Side-chain replacements in a minibinder directed at a nucleotidyl transferase domain

The target was a polymerase nucleotidyl transferase domain-containing protein, or possibly one domain of it, from unclassified Elusimicrobiota. The site comprised helices, strands and loops, and presented both charged and nonpolar side chains to an 88-residue minibinder. All structures and binding effects described here were predicted from modelled interfaces, and none was measured.

Target sequence: MSKKINRKIKQYLKEINSLLPIKYAYVFGSYMNKHYDPLASDIDIAIFSNTINIKNRHDYTKMCIKSIFKYHLDIQPLLFNTRDLVATGNTFIEQEIKTRGHKIWG

Starting binder sequence: RISLASLNLEPWERKFDVSVVARPGRDGSEPILELFLHRKSSGVDVLLRVRAGSYRWTIIRGSDSPESVRSVERAVEAIIAELERLAV

The two are predicted to dock like this:
């Protein structure tokens, strides 16, 4: 993983944290792949926050997307409640996020 | 660009809460539509990402049993068919 790209991701998360308290965040998906191409590949970021629920996820997702422009990265934020990280039997969270992902915040 | 108001999702609204977010594509490409589907009966959450010419979906929360997968597949197929009907 590129130190420069990781630094930009952390700057992005710092900005988001000022508006939506982040408990944990993971990069996952194609960014973790050795065939990652910064010109064509997405950067998937799973953000876990105590604030997120089914009613407010849409508005916070729009906020996270609005902030992406200034970082010149194809960041694709995905928002969860923090309890989803520890109370799940879900294959996506266990495998794609926790096992194959990388914790970059928290 | 397809607005949420033009989608006919009424048959699925009894089963799912649906929200749609459009976000910018890379380097001026068409926006990516992200649809979050929350199944009311099971609490299963699905992320459906639609790009020009392709789509992907994942159960991101809740059970991903074969029954859940089959139910979601039917809903996604209906949504994609509706999006394709509206696109030119």
């Amino acid at each position: 993983m590129s130190k420069k790209i990781n630094r930009k991701i952390k700057q992005y998360l710092k900005e988001i944290n000022s508006l939506l308290p982040i408990k944990y965040a993971y990069v996952f998906g194609s960014y973790m792949n050795k065939h990652y191409d910064p010109l064509a590949s997405d950067i998937d970021i799973a953000i876990f926050s105590n604030t997120i629920n089914i009613k407010n996820r849409h508005d916070y997702t729009k906020m996270c997307i609005k902030s992406i422009f200034k970082y010149h990265l194809d960041i694709q934020p995905l928002l969860f409640n923090t309890r989803d990280l520890v109370a799940t039997g879900n294959t996506f969270i266990e495998q794609e996020i926790k096992t194959r992902g990388h914790k970059i915040w928290g | 660009r397809i607005s949420l108001a033009s989608l006919n999702l009424e048959p699925w609204e009894r089963k799912f809460d649906v929200s749609v977010v459009a976000r910018p594509g890379r380097d001026g490409s068409e926006p990516i539509l992200e649809l979050f589907l929350h199944r009311k009966s099971s609490g299963v959450d699905v992320l459906l990402r639609v790009r020009a010419g392709s789509y992907r979906w994942t159960i991101i929360r809740g059970s991903d049993s074969p029954e859940s997968v089959r139910s979601v597949e039917r809903a996604v197929e209906a949504i994609i068919a509706e999006l394709e009907r509206l696109a030119v």

At each step, replacements were made in the parent sequence, meaning the best binder obtained up to that point, and the variant was compared with it.

The first step introduced p.Arg61Gln in the binder's fourth strand, where the arginine lay against target Asp84 and formed a salt bridge with it. Predicted affinity decreased relative to the parent sequence. The variant could not be placed reliably on the target, possibly because neutral glutamine could not supply the attraction to the aspartate.

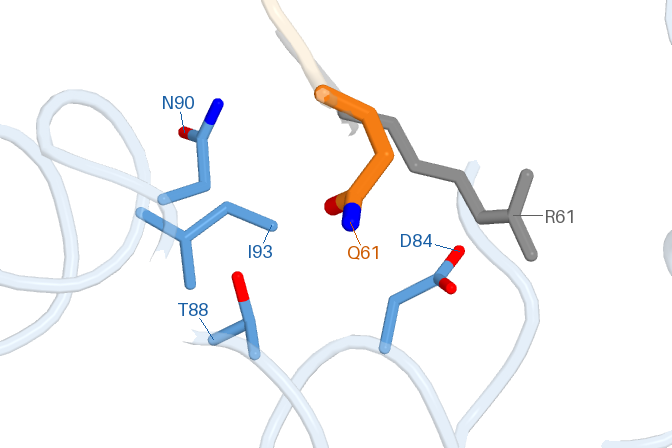
Binder p.Arg61Gln with target Asp84, Thr88, Asn90 and Ile93, showing the old side chain in gray, the new one in orange and target residues in blue. In every panel, a dashed line is a polar contact in that particular model; the text counts only contacts that most of the models share.

In the second strand, binder Glu34 only grazed target Gln76 and Pro77. With p.Glu34Lys, predicted binding weakened, and no dependable binding mode emerged. Such marginal contacts did little to explain the loss, although a long, positive side chain may have been poorly accommodated there.

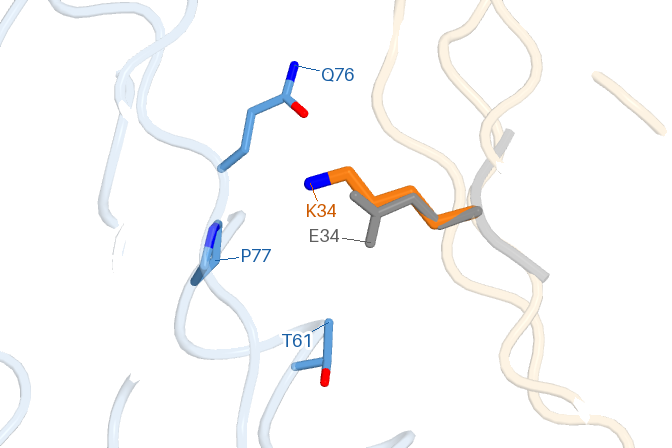
Binder p.Glu34Lys with target Thr61, Gln76 and Pro77.

The replacement p.Gly43Asp altered a third-strand residue that had no consistent contact with the target. The modelled hold became tighter, and the variant became the parent sequence. Asp43 also stayed clear of the target. Elsewhere, binder Asp64 gained packing against target Thr91, while binder Arg26 and Arg49 lost packing against target Leu39 and Gln76, respectively, and the Arg61 salt bridge disappeared. These shifts did not account for the gain, but removing a flexible glycine may have steadied the binder.

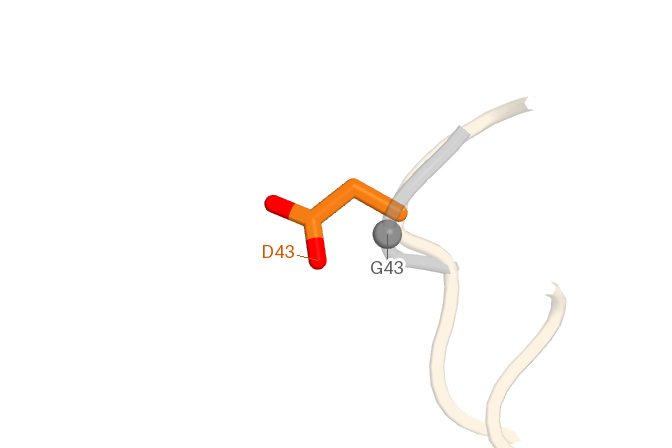
Binder p.Gly43Asp, with no target residue near enough to be drawn.

Next came p.Ser19Leu in the first strand, where the serine rested against target His58. The prediction was much worse, and the complex had no well-defined arrangement. Leucine was perhaps too bulky for a position so close to the target helix.

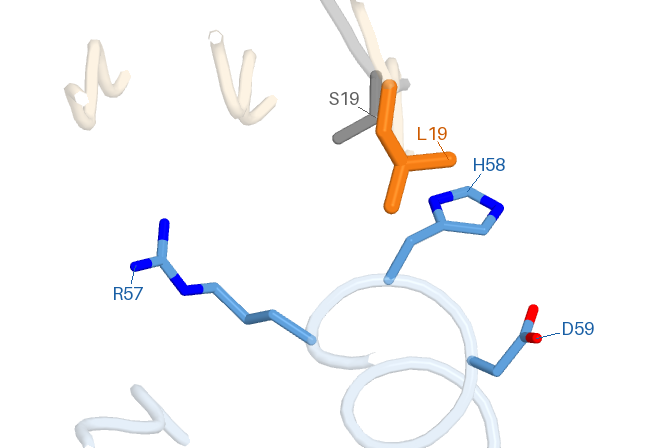
Binder p.Ser19Leu with target Arg57, His58 and Asp59.

The loop replacement p.Arg26Lys changed a residue that hydrogen-bonded to the backbone of target Pro38 and Leu39, leaned on Ala40 and Asp74, and formed a salt bridge with the latter. Predicted affinity roughly matched that of the parent sequence, which was retained. Lysine preserved the salt bridge and hydrogen bonds, added one to the Ser41 backbone, and packed against Leu39 instead of Ala40. Either long, positive side chain apparently served.

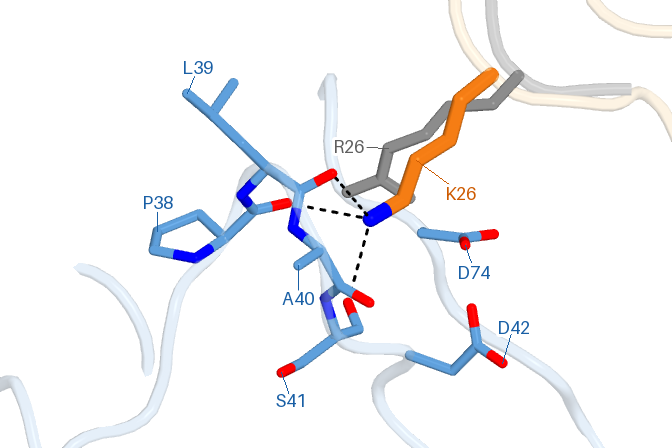
Binder p.Arg26Lys with target Pro38, Leu39, Ala40, Ser41 and Asp74.

Binder Arg49, in the third strand, formed a salt bridge with target Asp44. With p.Arg49Phe, computed binding weakened greatly. No credible complex was obtained, probably because a rigid, uncharged ring left the aspartate without its partner.

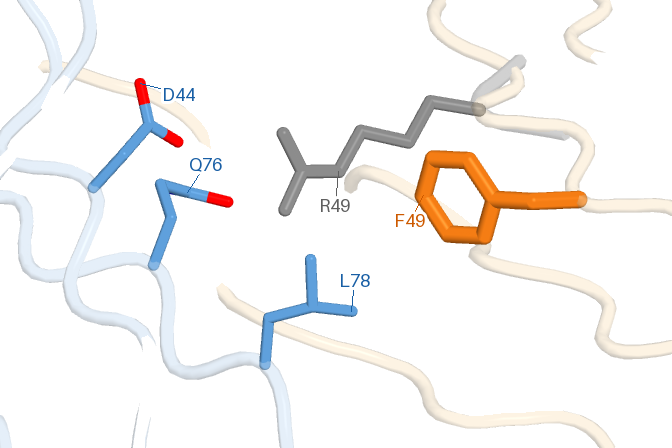
Binder p.Arg49Phe with target Asp44, Gln76 and Leu78.

The following step made p.Ile59Arg in the fourth strand, at a residue whose backbone hydrogen-bonded to target Asn90. The predicted hold was far looser, and the binder's position became uncertain. Since arginine has the same backbone groups, the contact alone offered no explanation. Isoleucine, which favors strands, may instead have kept this segment in shape.

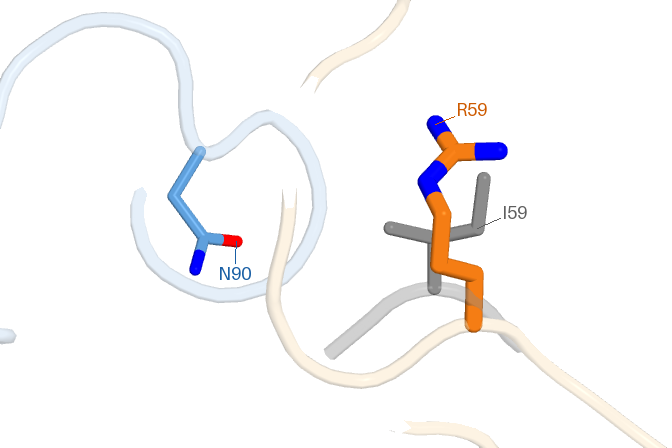
Binder p.Ile59Arg with target Asn90.

The replacements p.Val21Leu, p.Arg23His and p.Asp45Leu were then combined. In the binder's first strand, Val21 touched target Lys62, while Arg23 packed against Ile65 and Gln76 and hydrogen-bonded to Gln76 and the Ile75 backbone. Asp45, in the third strand, formed a salt bridge with target Arg57. The variant was predicted to be much worse and had no reliable placement. Removal of the acidic partner for Arg57, shorter reach at position 23 and added bulk at position 21 were all plausible causes, but could not be separated.

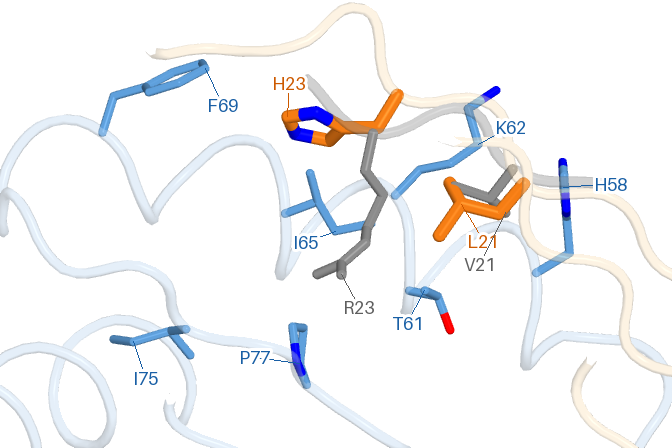
Binder p.Val21Leu and p.Arg23His with target His58, Thr61, Lys62, Ile65 and Ile75.

Another step paired p.Arg23Leu with p.Arg26Glu, altering the binder arginine beside target Ile65, Ile75 and Gln76 and the one bridged to Asp74. Predicted affinity fell sharply relative to the parent sequence, and no trustworthy complex was modelled. Leucine could not make side-chain hydrogen bonds, and glutamate would be expected to repel Asp74, so either might have been responsible.

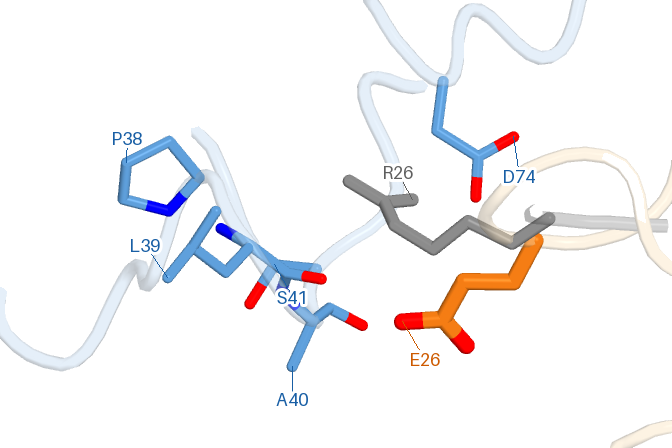
Binder p.Arg26Glu with target Pro38, Leu39, Ala40, Ser41 and Asp74.

Binder Ile59, with its backbone bond to target Asn90, was then revisited. With p.Ile59Gly, modelled binding weakened severely, and the binding mode was unresolved. That both glycine and arginine fared badly suggested that the branched, hydrophobic side chain supported the strand presenting this bond.

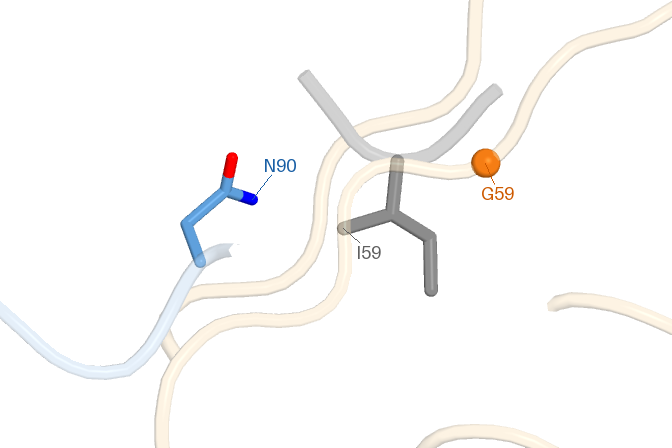
Binder p.Ile59Gly with target Asn90.

The next variant carried p.Arg23Tyr, p.Arg51Tyr and p.Ile60Val. Binder Arg23 had engaged target Ile65, Ile75 and Gln76, third-strand Arg51 had formed a salt bridge with Asp42, and fourth-strand Ile60 had nestled against Leu78, Phe80 and Phe92. The computed hold was much looser, with no convincing placement. The tyrosines removed positive charge near acidic target residues, and valine may have underfilled the hydrophobic patch, but their separate effects remained unknown.

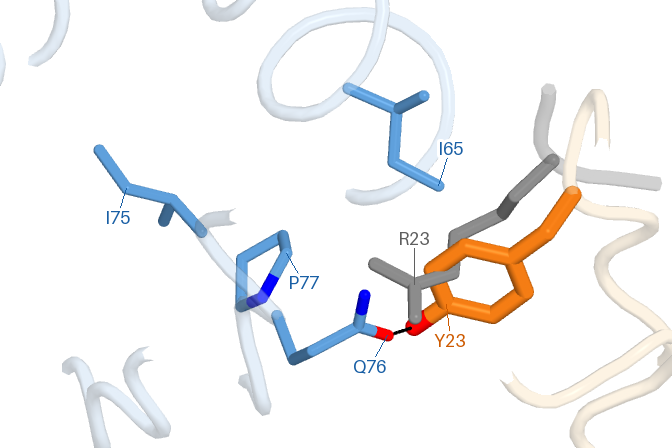
Binder p.Arg23Tyr with target Ile65, Ile75, Gln76 and Pro77.

A further step combined p.Arg49Ala, p.Thr58Ile and p.Ile60Tyr. Binder Arg49 had paired with target Asp44, Thr58 had rested on Phe92, and Ile60 had contacted Leu78, Phe80 and Phe92. The prediction was far worse, and the binder's orientation could not be established. Alanine, like phenylalanine earlier, could not form the salt bridge, while tyrosine may have crowded the patch. No single replacement could be held responsible.

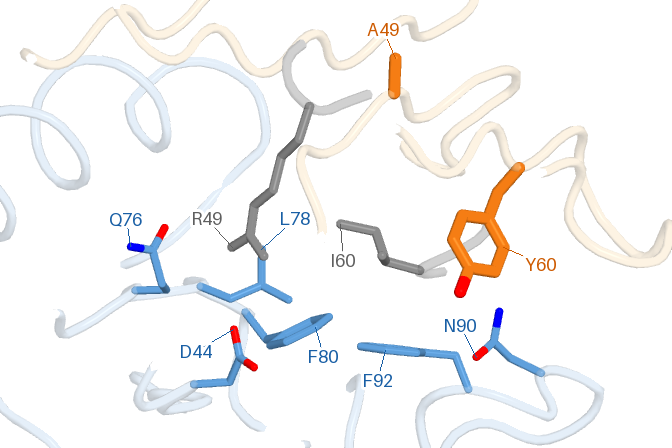
Binder p.Ile60Tyr and p.Arg49Ala with target Asp44, Gln76, Leu78, Phe80 and Phe92.

The replacement p.Glu34Ser returned to the binder glutamate that just brushed target Gln76. Predicted affinity increased relative to the parent sequence, and the serine was carried forward. It made no persistent target contact, and binder Arg26 lost its packing against target Ala40, so the contacts did not explain the gain. Taken with the lysine result, this suggested that a small, neutral residue suited the position better than a long one of either charge.

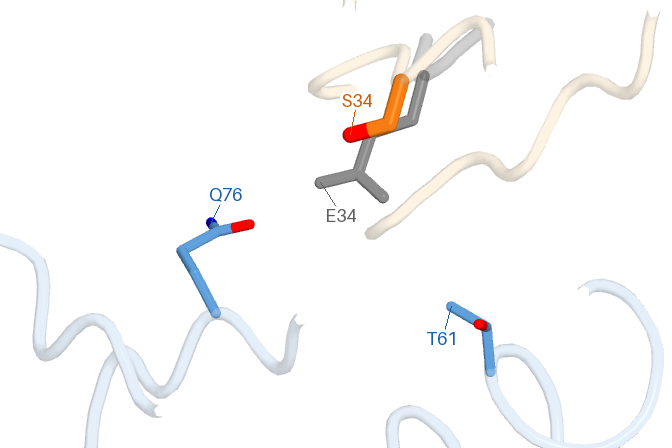
Binder p.Glu34Ser with target Thr61 and Gln76.

In this background, binder Arg61 lay against target Asp84 without a salt bridge and close to the like charge of target Arg57. With p.Arg61Gln, predicted binding weakened greatly, and the complex was again poorly defined. Any relief from repulsion apparently failed to compensate for losing a long, positive side chain beside Asp84.

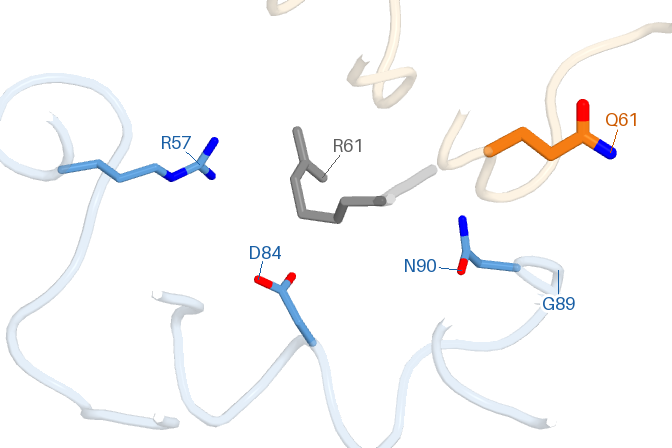
Binder p.Arg61Gln with target Arg57, Asp84, Gly89 and Asn90.

The subsequent step introduced p.Ile32Val, p.Val72Ala and p.Ala75Val. Binder Ile32, in the second strand, scarcely reached target Gln76, and the other residues lay in the binder's second helix without regular target contact. The modelled hold became tighter, and all three replacements were kept. Val32 now packed against Gln76, while the helical positions remained outside the interface. Binder Arg23 lost its bond to the target Ile75 backbone, and Asp64 its packing against Thr91. A closer fit at position 32 or better internal packing may have helped, but neither was tested alone.

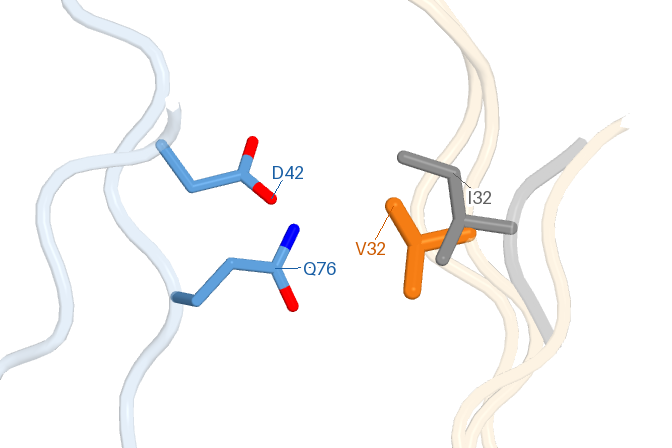
Binder p.Ile32Val with target Asp42 and Gln76.

The replacements p.Thr58Val and p.Ile60Leu were then made together, where binder Thr58 touched target Phe92 and Ile60 touched Leu78, Phe80 and Phe92. The variant was predicted to be better and became the parent sequence. Both new residues kept the same partners, although binder Val21 lost contact with target His58. Valine exchanged a hydroxyl for a methyl group beside an aromatic ring, and leucine offered a differently branched shape, so either might have improved the nonpolar fit.

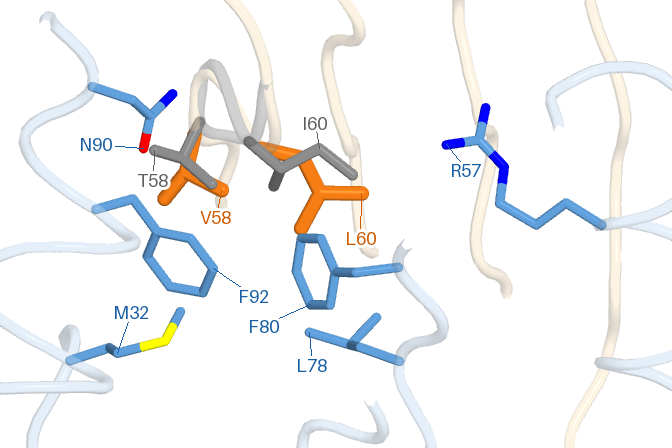
Binder p.Ile60Leu and p.Thr58Val with target Leu78, Phe80, Asn90 and Phe92.

The replacement p.Val58Thr restored the original binder residue against target Phe92 while leaving Leu60 in place. Predicted affinity decreased greatly relative to the parent sequence. Threonine still touched Phe92, and binder Ser29 gained a hydrogen bond to target Asp74. Because valine and threonine are similar in shape, the loss probably reflected a polar hydroxyl in nonpolar surroundings. This established the predicted value of Val58 alongside Leu60, but left the contribution of leucine itself unresolved.

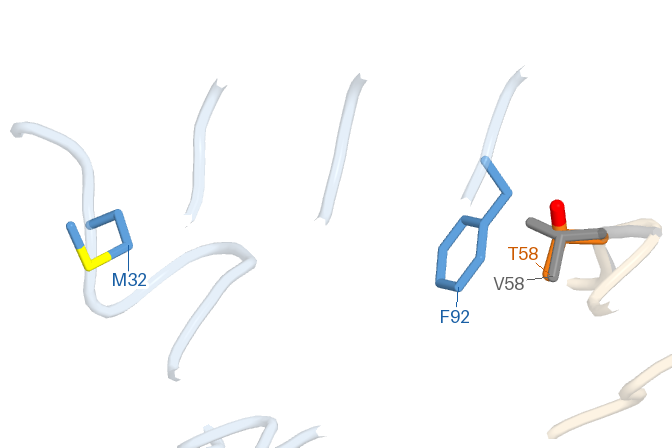
Binder p.Val58Thr with target Met32 and Phe92.

The best design overall therefore carried p.Ile32Val, p.Glu34Ser, p.Gly43Asp, p.Thr58Val, p.Ile60Leu, p.Val72Ala and p.Ala75Val. It was predicted to bind far better than the starting binder, and its interface was modelled with confidence.

Final binder sequence: RISLASLNLEPWERKFDVSVVARPGRDGSEPVLSLFLHRKSSDVDVLLRVRAGSYRWVILRGSDSPESVRSAERVVEAIIAELERLAV

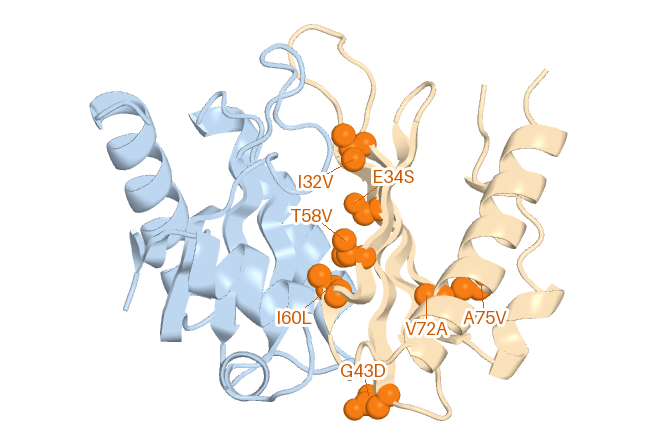
The final complex, with the target in pale blue, the binder in pale orange and side chains differing from the start as orange spheres.

Taken together, the predictions favored a binder that covered the target's Leu78, Phe80 and Phe92 with moderately sized aliphatic side chains, here Val58 and Leu60, assisted by Phe36 and Leu47. They also favored complementary charges: binder Arg49 against target Asp44, Arg61 against Asp84, and arginine or lysine at position 26 against Asp74. The final model additionally paired binder Arg23 and Arg51 with target Asp42, and binder Asp45 with target Arg57, although these residues were only ever replaced in combination. Small residues were preferred at binder position 19, against target His58, and at position 34, near Gln76, while isoleucine was preferred at position 59, whose backbone bonded to Asn90. The features to avoid, according to the predictions, were loss of positive charge opposite the target's aspartates, leucine-sized bulk at position 19, a long charged residue at position 34, glycine or arginine at position 59, and a hydroxyl at position 58 beside Phe92.